Target, a DUF5648 domain-containing protein from Actinomycetes: MFYPLNTWWNAQRLDNVTTGDLRQEEMAAAAGYGYVRREGWLLQSPPSPGTARLELFWNQARQDNASFATAEGIASAYSAGYVHVDTGGYVYTSQVPGTIPLYQFWSAARQDNVLAATPRTIDAARSAGYVLIRIEGYVIEKPLEP

Starting design, a 63-residue minibinder: MSKKELRKLQKKALKFLRELMDLAESPGLSSEEKRAIKSLYERVMMKIFDFMEEQEEENEDEF

Here is the predicted structure of the unmutated complex.
Amino acid sequence: MFYPLNTWWNAQRLDNVTTGDLRQEEMAAAAGYGYVRREGWLLQSPPSPGTARLELFWNQARQDNASFATAEGIASAYSAGYVHVDTGGYVYTSQVPGTIPLYQFWSAARQDNVLAATPRTIDAARSAGYVLIRIEGYVIEKPLEP
Amino acid sequence: MSKKELRKLQKKALKFLRELMDLAESPGLSSEEKRAIKSLYERVMMKIFDFMEEQEEENEDEF
Repeated sequence: MFYPLNTWWNAQRLDNVTTGDLRQEEMAAAAGYGYVRREGWLLQSPPSPGTARLELFWNQARQDNASFATAEGIASAYSAGYVHVDTGGYVYTSQVPGTIPLYQFWSAARQDNVLAATPRTIDAARSAGYVLIRIEGYVIEKPLEP
Repeated sequence: MSKKELRKLQKKALKFLRELMDLAESPGLSSEEKRAIKSLYERVMMKIFDFMEEQEEENEDEF
């Protein structure tokens, strides 16, 4: 089963949150975030060793929701004072057919992370001064019925 | 639709999706019944998020 990876926006916080299940969507809406768009799709059940979970973090000082799936990303989140909030669905750790990269973008000016996979979100992040810092994983671009 | 109306709609829509998810996990359902409710959840979810995305495009995104 696949679940949409959705991006949400809160103008008061100048923050995006990327959600991967209903619980995270409920949390985003309750905190005043508005739905923006789907970035791709996550796997819902644990597959083989070629996948990793997308972990949601929060930094109170930065007012930043940020998600990571790589060991490097998770270590950097803890080093920067983020706290773990929730565990989401799975991303692929290498590109397989039908997947697109999930990019981690950073803005020092905003003290903010944003995940982006669709061309529109990538272009928006670059236009707003975010810089690419890593690929967290690979998400399904468009799920096919088996 | 205004941003305030969109926020009310998205909260109402998530409440409905939660009710479908809870129904799919009801004790005593057959595997076929659970699959049918989850299929309904997916279809409703996709329509709701497609609509919300269209409304946010009319209001311009911010980063």

The binder sets two helices and a C-terminal tail against the target. The first helix meets the target's Leu22, Glu25, Glu26 and Ala29 and the backbone from Tyr33 to Tyr35. The second crosses strands bearing the target's Tyr3, Trp8, Tyr35, Arg38 and Trp41, and the tail reaches its Val114 and Ala124. All structures and binding effects described here are computed, not measured.

## Mutant 1: R7Y and F49R

Binder Arg7 rests on target Tyr33 and Gly34, and binder Phe49 on Trp8, Glu25 and Tyr35. With R7Y and F49R, predicted affinity is about unchanged, so neither is kept. The binder adopts a different pose: Tyr7 takes over Phe49's former partners and hydrogen-bonds to target Glu25, while Arg49 moves to target Lys142, Pro143 and Leu144. The refilled patch may favor an aromatic ring.

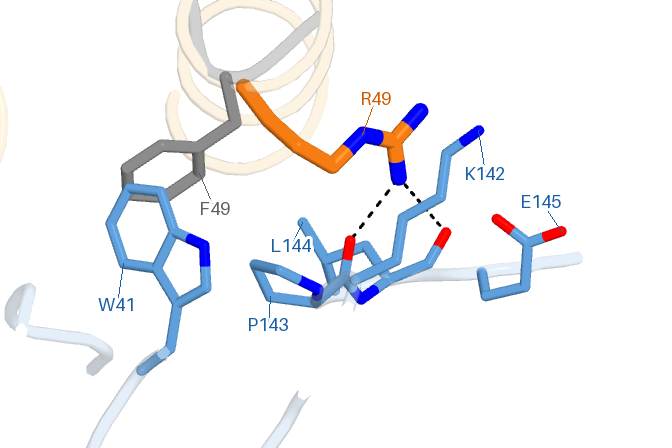
F49R near target Lys142, Pro143 and Leu144, with the old binder laid onto the new pose (old side chain gray, new orange, target blue). Here and below, any dashes link polar atoms that lie close in one sampled model; a bond that most other predictions lack is treated as absent in the text.

## Mutant 2: L14V and F49L

L14V shortens a binder side chain lying on target Glu25 and Glu26, and F49L replaces the ring on target Trp8 and Tyr35. This mutant is expected to be a much weaker binder. No reliable pose emerges, possibly because the smaller side chains underfill the interface.

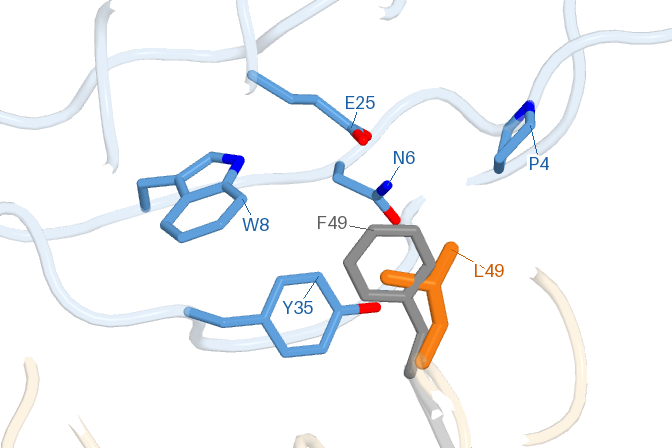
F49L with target Trp8, Glu25 and Tyr35.

## Mutant 3: M45W and E57Y

Binder Met45 contacts target Tyr3 and Pro4, and binder Glu57 forms a salt bridge with target Arg120. After M45W and E57Y, predicted affinity decreases sharply. Trp45 lies against target Pro4, Asn6 and Arg38, Tyr57 finds no lasting partner, and binder Tyr41 loses its hydrogen bond to target Tyr3. The added bulk or the missing salt bridge could be responsible.

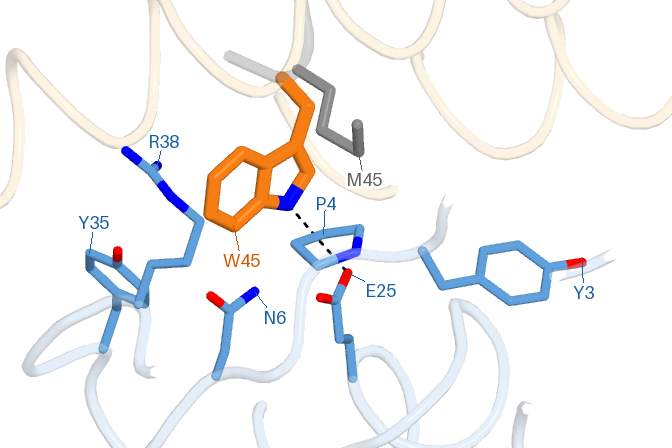
M45W with target Tyr3, Pro4, Asn6 and Arg38.

## Mutant 4: R18E and E42R

R18E reverses the charge of a binder residue that touches target Leu22 and pairs with Glu26; E42R does the same beside target Met1. The modelled interaction gets weaker. Glu18 now sits near the target's negative Glu26, probably turning attraction into repulsion. Arg42 reaches target Pro146, and binder Tyr41 parts from target Tyr3.

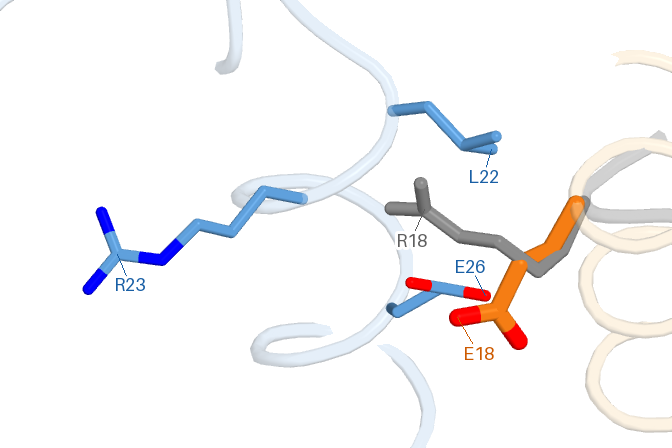
R18E with target Leu22, Arg23 and Glu26.

## Mutant 5: S2T

S2T adds a methyl group to binder Ser2, which has no stable contact with the target. Predicted affinity stays about level, and the mutation is dropped. Thr2 also stays clear of the target, which likely explains the indifference.

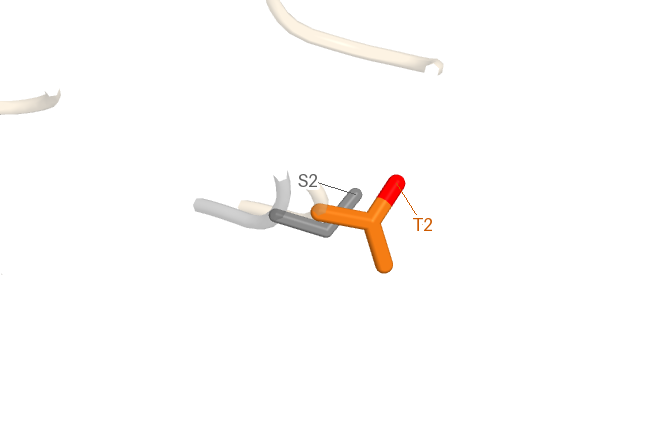
S2T, with no target residue close enough to draw.

## Mutant 6: L17I

Binder Leu17 only grazes target Leu22. With L17I, the design is expected to be a weaker binder. Ile17 and binder Leu14 and Met21 all settle against that leucine, but binder Tyr41 loses both it and target Tyr3. The new packing seems to displace a more valuable interaction.

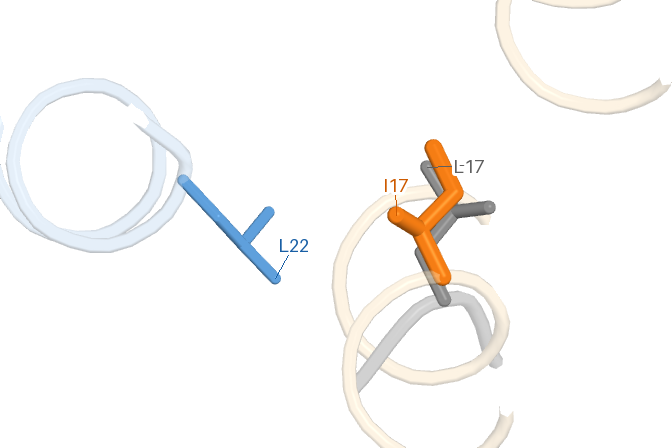
L17I with target Leu22.

## Mutant 7: Q10S and D50Y

Binder Gln10 touches target Trp8 and Gly34 and hydrogen-bonds to the backbone of Tyr33 and Tyr35; binder Asp50 pairs with target Arg38. Q10S with D50Y decreases predicted affinity. Ser10 contacts target Trp8 and Tyr35 without the backbone bonds, and Tyr50 trades the salt bridge for contact with target Trp41. Binder Tyr41 also loses its hydrogen bond, so the added packing may not repay the polar losses.

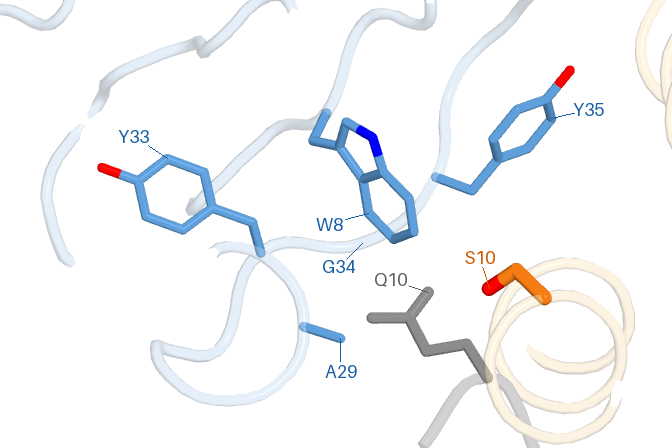
Q10S with target Trp8, Tyr33, Gly34 and Tyr35.

## Mutant 8: Q10S and R18V

Q10S again shortens the binder's link to the target backbone, while R18V removes the partner of target Glu26. The modelled interaction gets far weaker. No dependable pose is found, perhaps because the first helix gives up polar anchors at both positions.

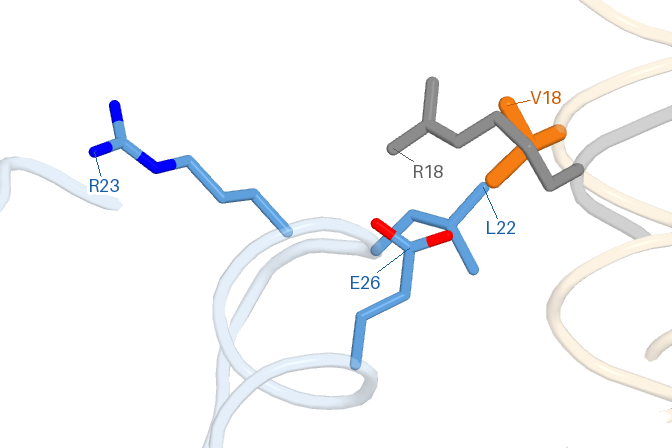
R18V with target Leu22, Arg23 and Glu26.

## Mutant 9: E56N

E56N puts a shorter, neutral amide in place of binder Glu56, which brushes target Tyr35 and Val36. Predicted affinity increases, and this becomes the best design so far. Asn56 itself remains marginal, but binder Phe49 gains contact with target Asn6 and binder Asp61 hydrogen-bonds to target Trp9. The benefit may be indirect, through better seating of the second helix and tail.

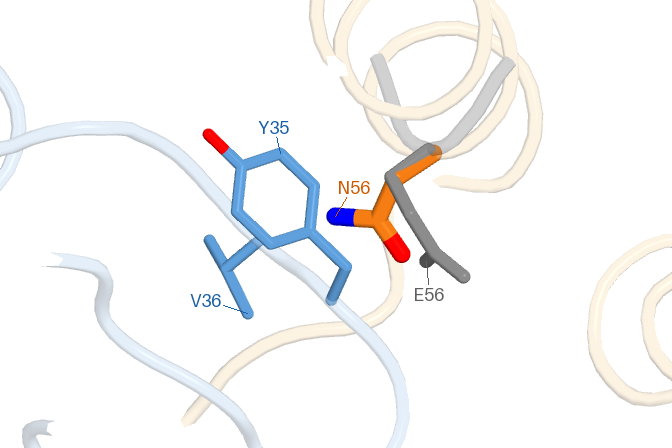
E56N with target Tyr35 and Val36.

## Mutant 10: E42H and E58K

In the best design so far, neither binder Glu42 nor Glu58 holds a steady target contact. With E42H and E58K, the modelled interaction gets stronger, and both are carried forward. His42 skims target Phe2, Lys58 stays free, and binder Phe63 gains target Trp9 while leaving Ala128. Binder Asp61 loses its new hydrogen bond. These shifts do not clearly explain the gain, though the reduced negative charge may contribute.

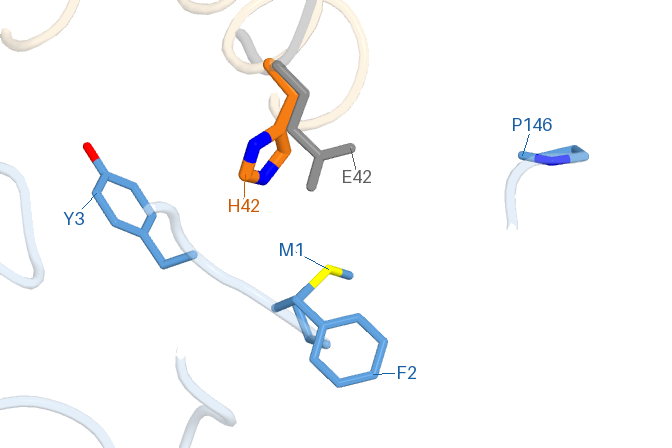
E42H with target Met1, Phe2, Tyr3 and Pro146.

## Mutant 11: L9F and L20I

L9F and L20I alter first-helix leucines that make no consistent target contact. The mutant is expected to be a stronger binder and becomes the best design so far. Neither new side chain engages the target, but binder Asn56 now lies against target Tyr35. An effect on the binder's own packing is plausible, though neither mutation is tested alone.

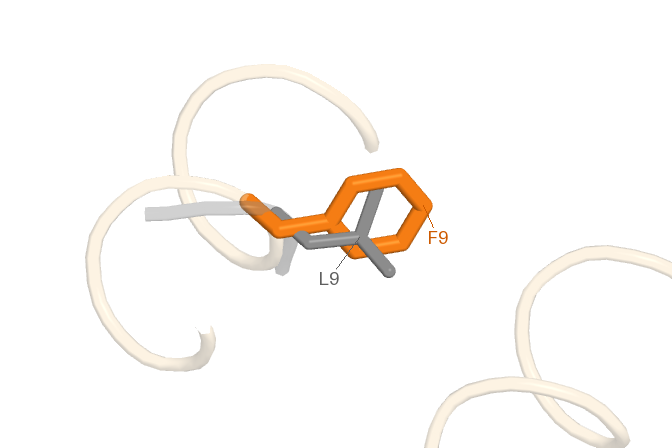
L9F, with no target residue close enough to draw.

## Mutant 12: Y41V

Binder Tyr41 hydrogen-bonds to target Tyr3 and lies against both Tyr3 and Leu22. Y41V decreases predicted affinity. Val41 hardly reaches target Leu22, and binder Phe49 loses target Trp8, although the first helix adds contacts. Valine is probably too short to span this site, and it has no hydroxyl to offer.

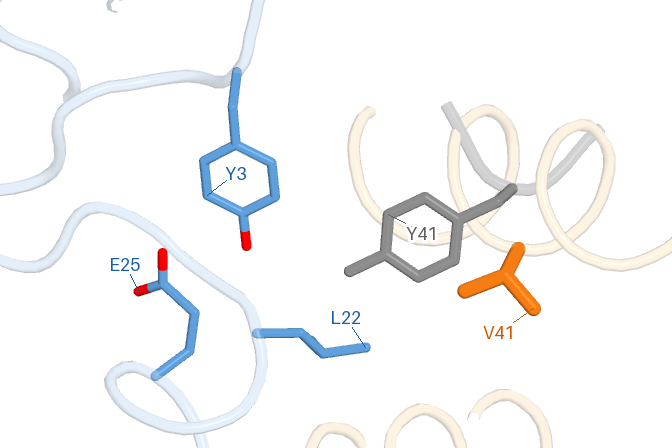
Y41V with target Tyr3, Leu22 and Glu25.

## Mutant 13: M46Y and N56D

Binder Met46 rests on target Trp41, and binder Asn56 on Tyr35. Combining M46Y and N56D makes the modelled interaction weaker. Tyr46 keeps target Trp41 and adds Pro146, whereas Asp56 only brushes Tyr35 and Val36. Restoring an acid at position 56 may be the cost, but the larger ring at 46 could also contribute.

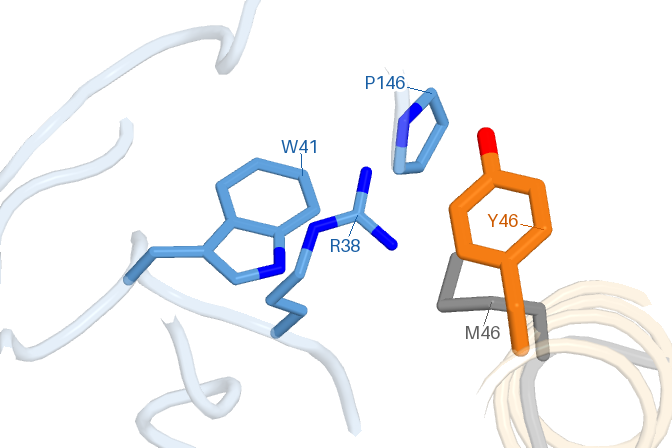
M46Y with target Arg38, Trp41 and Pro146.

## Mutant 14: H42S and E53I

Binder His42 now contacts target Met1, and binder Glu53 lies on Tyr35 and Arg37. H42S with E53I is expected to give a weaker binder. Ser42 leaves target Met1, Ile53 keeps its predecessor's partners, and binder Asn56 loses target Tyr35. Serine may be too small, or isoleucine a poorer neighbor than glutamate for the target's positive Arg37.

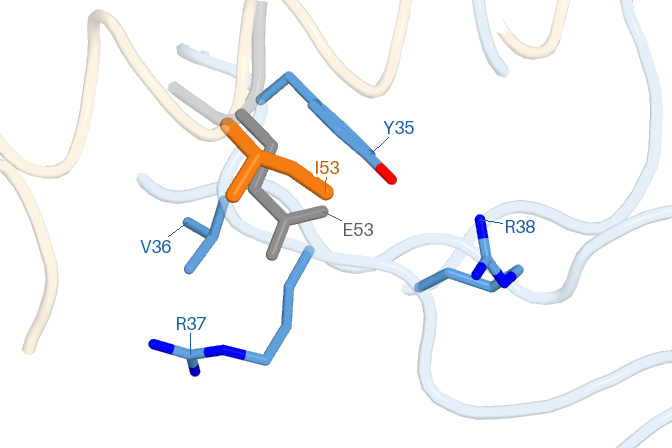
E53I with target Tyr35, Val36, Arg37 and Arg38.

## Mutant 15: F49Y and F63L

Binder Phe49 touches target Asn6, Trp8, Glu25 and Tyr35, while binder Phe63 nestles among Trp9, Val114, Thr121, Ala124, Ala125 and Tyr130. F49Y and F63L leave predicted affinity essentially unchanged and are not retained. Tyr49 gains a hydrogen bond to target Glu25 but loses Trp8, and Leu63 no longer reaches target Val114 or Thr121. Gains and losses may cancel.

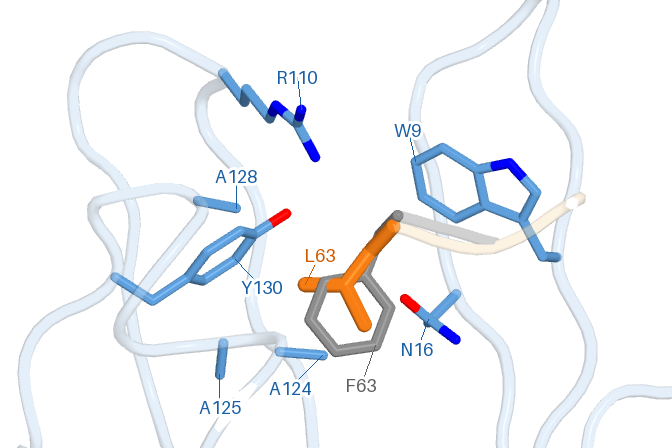
F63L with target Trp9, Ala124, Ala125 and Tyr130.

## Mutant 16: L17I and Y41F

L17I returns to the binder residue grazing target Leu22, and Y41F removes the hydroxyl from the binder tyrosine bonded to target Tyr3. Predicted affinity decreases steeply. Ile17 again contacts target Leu22, Phe41 has no stable partner, and binder Phe49 loses target Asn6 and Trp8. Since L17I alone already dislodges Tyr41, the hydroxyl's own contribution is uncertain.

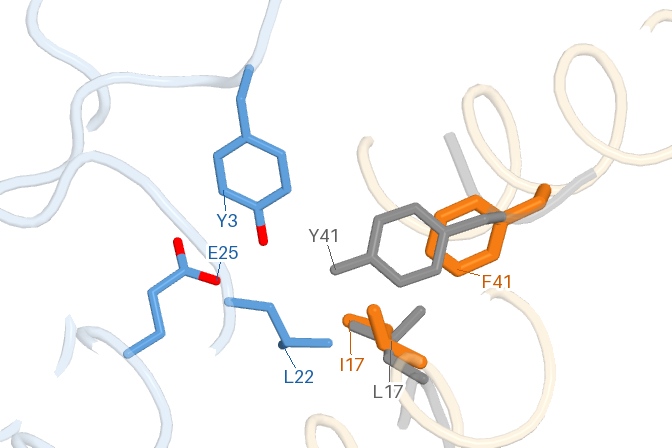
Y41F and L17I with target Tyr3, Leu22 and Glu25.

## Mutant 17: I48M and N56E

I48M changes a binder residue with no lasting target contact, and N56E restores glutamate where asparagine touches target Tyr35. The modelled interaction gets weaker. Met48 stays off the target, while Glu56 shifts to target Val36. This agrees with the earlier preference for asparagine, although I48M may share the cost.

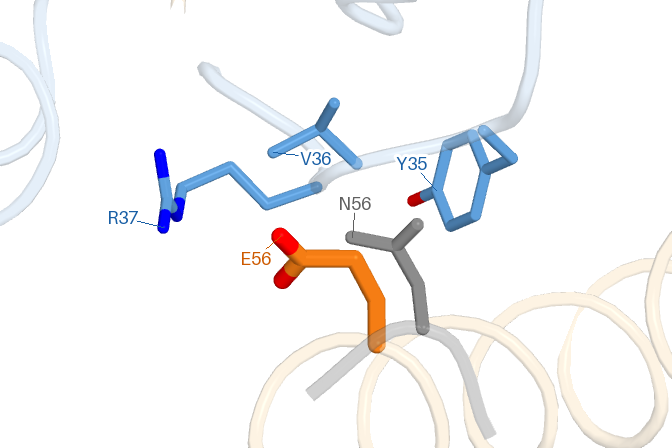
N56E with target Tyr35, Val36 and Arg37.

## Mutant 18: N56Y and D61I

Binder Asn56 sits on target Tyr35, and binder Asp61 lightly touches Trp9, Ala11 and Val36. With N56Y and D61I, the design is expected to be a weaker binder. Tyr56 moves to target Val36 and Ile61 makes no steady contact. Binder Phe49 loses target Asn6, and the tail loses some packing, suggesting that a neutral side chain at 56 may not be enough.

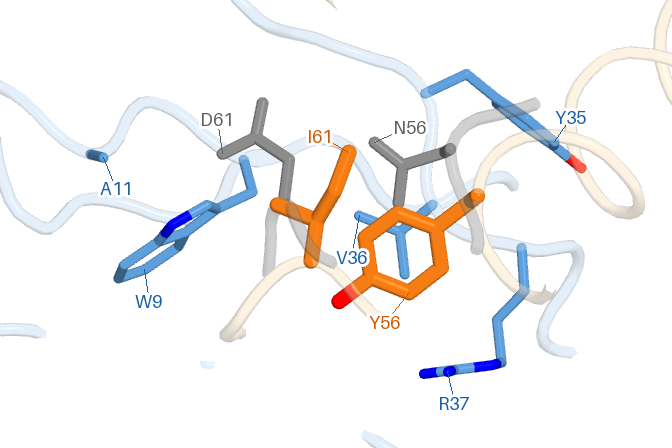
N56Y and D61I with target Trp9, Ala11, Tyr35 and Val36.

## Mutant 19: R7Y and Q10K

Binder Arg7 hydrogen-bonds to the target backbone at Gly32, and binder Gln10 does so at Tyr33 and Tyr35. R7Y with Q10K greatly decreases predicted affinity. Tyr7 disengages, while Lys10 touches target Trp8 and Ala29 and keeps only the Tyr33 bond. Glutamine's amide can both donate and accept hydrogen bonds, whereas lysine only donates, which may account for part of the loss.

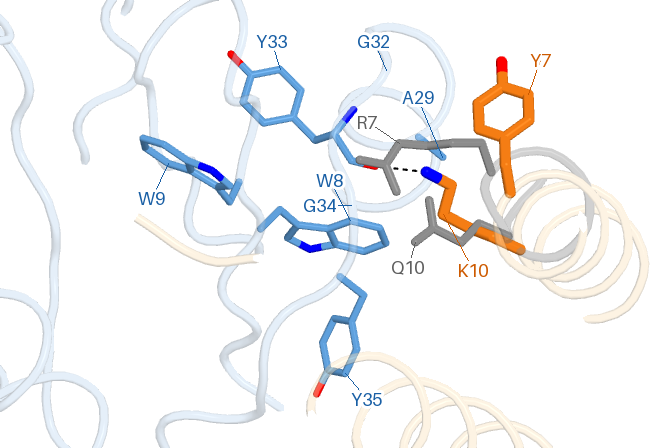
Q10K and R7Y with target Trp8, Ala29, Gly32, Tyr33 and Tyr35.

## What the predictions favor

The best design overall is mutant 11, which carries L9F, L20I, E42H, E56N and E58K. Its interface is modelled with confidence, and it is expected to be a much stronger binder than the starting design.

Final sequence: MSKKELRKFQKKALKFLREIMDLAESPGLSSEEKRAIKSLYHRVMMKIFDFMEEQNEKNEDEF

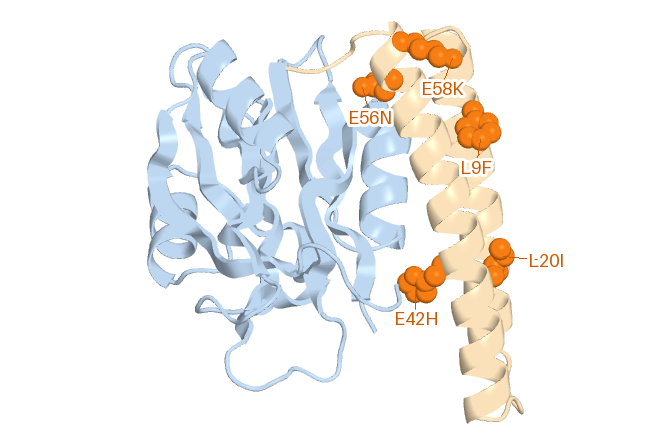
The final complex, with the target pale blue, the binder pale orange and side chains that differ from the start as orange spheres.

On the first helix, the predictions favor Arg7 and Gln10 for hydrogen bonds to the target backbone, Leu14 over target Glu25 and Glu26, and a positive Arg18 beside target Glu26. On the second, they favor Tyr41 against target Tyr3 and Leu22, flexible methionines at 45 and 46, an aromatic ring at 49 near target Trp8 and Tyr35, and a small neutral amide at 56. Binder Glu57 and Glu62 pair with target Arg120 and Arg37, and a hydrophobic residue at 63 fills the pocket by target Trp9. Much of this rests on paired mutations; the preferences for Leu17, Tyr41 and Asn56 have direct support.

The changes to avoid are those that dislodge binder Tyr41, shorten Gln10, place an acid at 18 or 56, or exchange salt bridges for bulk. Extra contacts alone do not raise predicted affinity. The modelled gains come from the rim of the interface and beyond, with the central contacts left in place.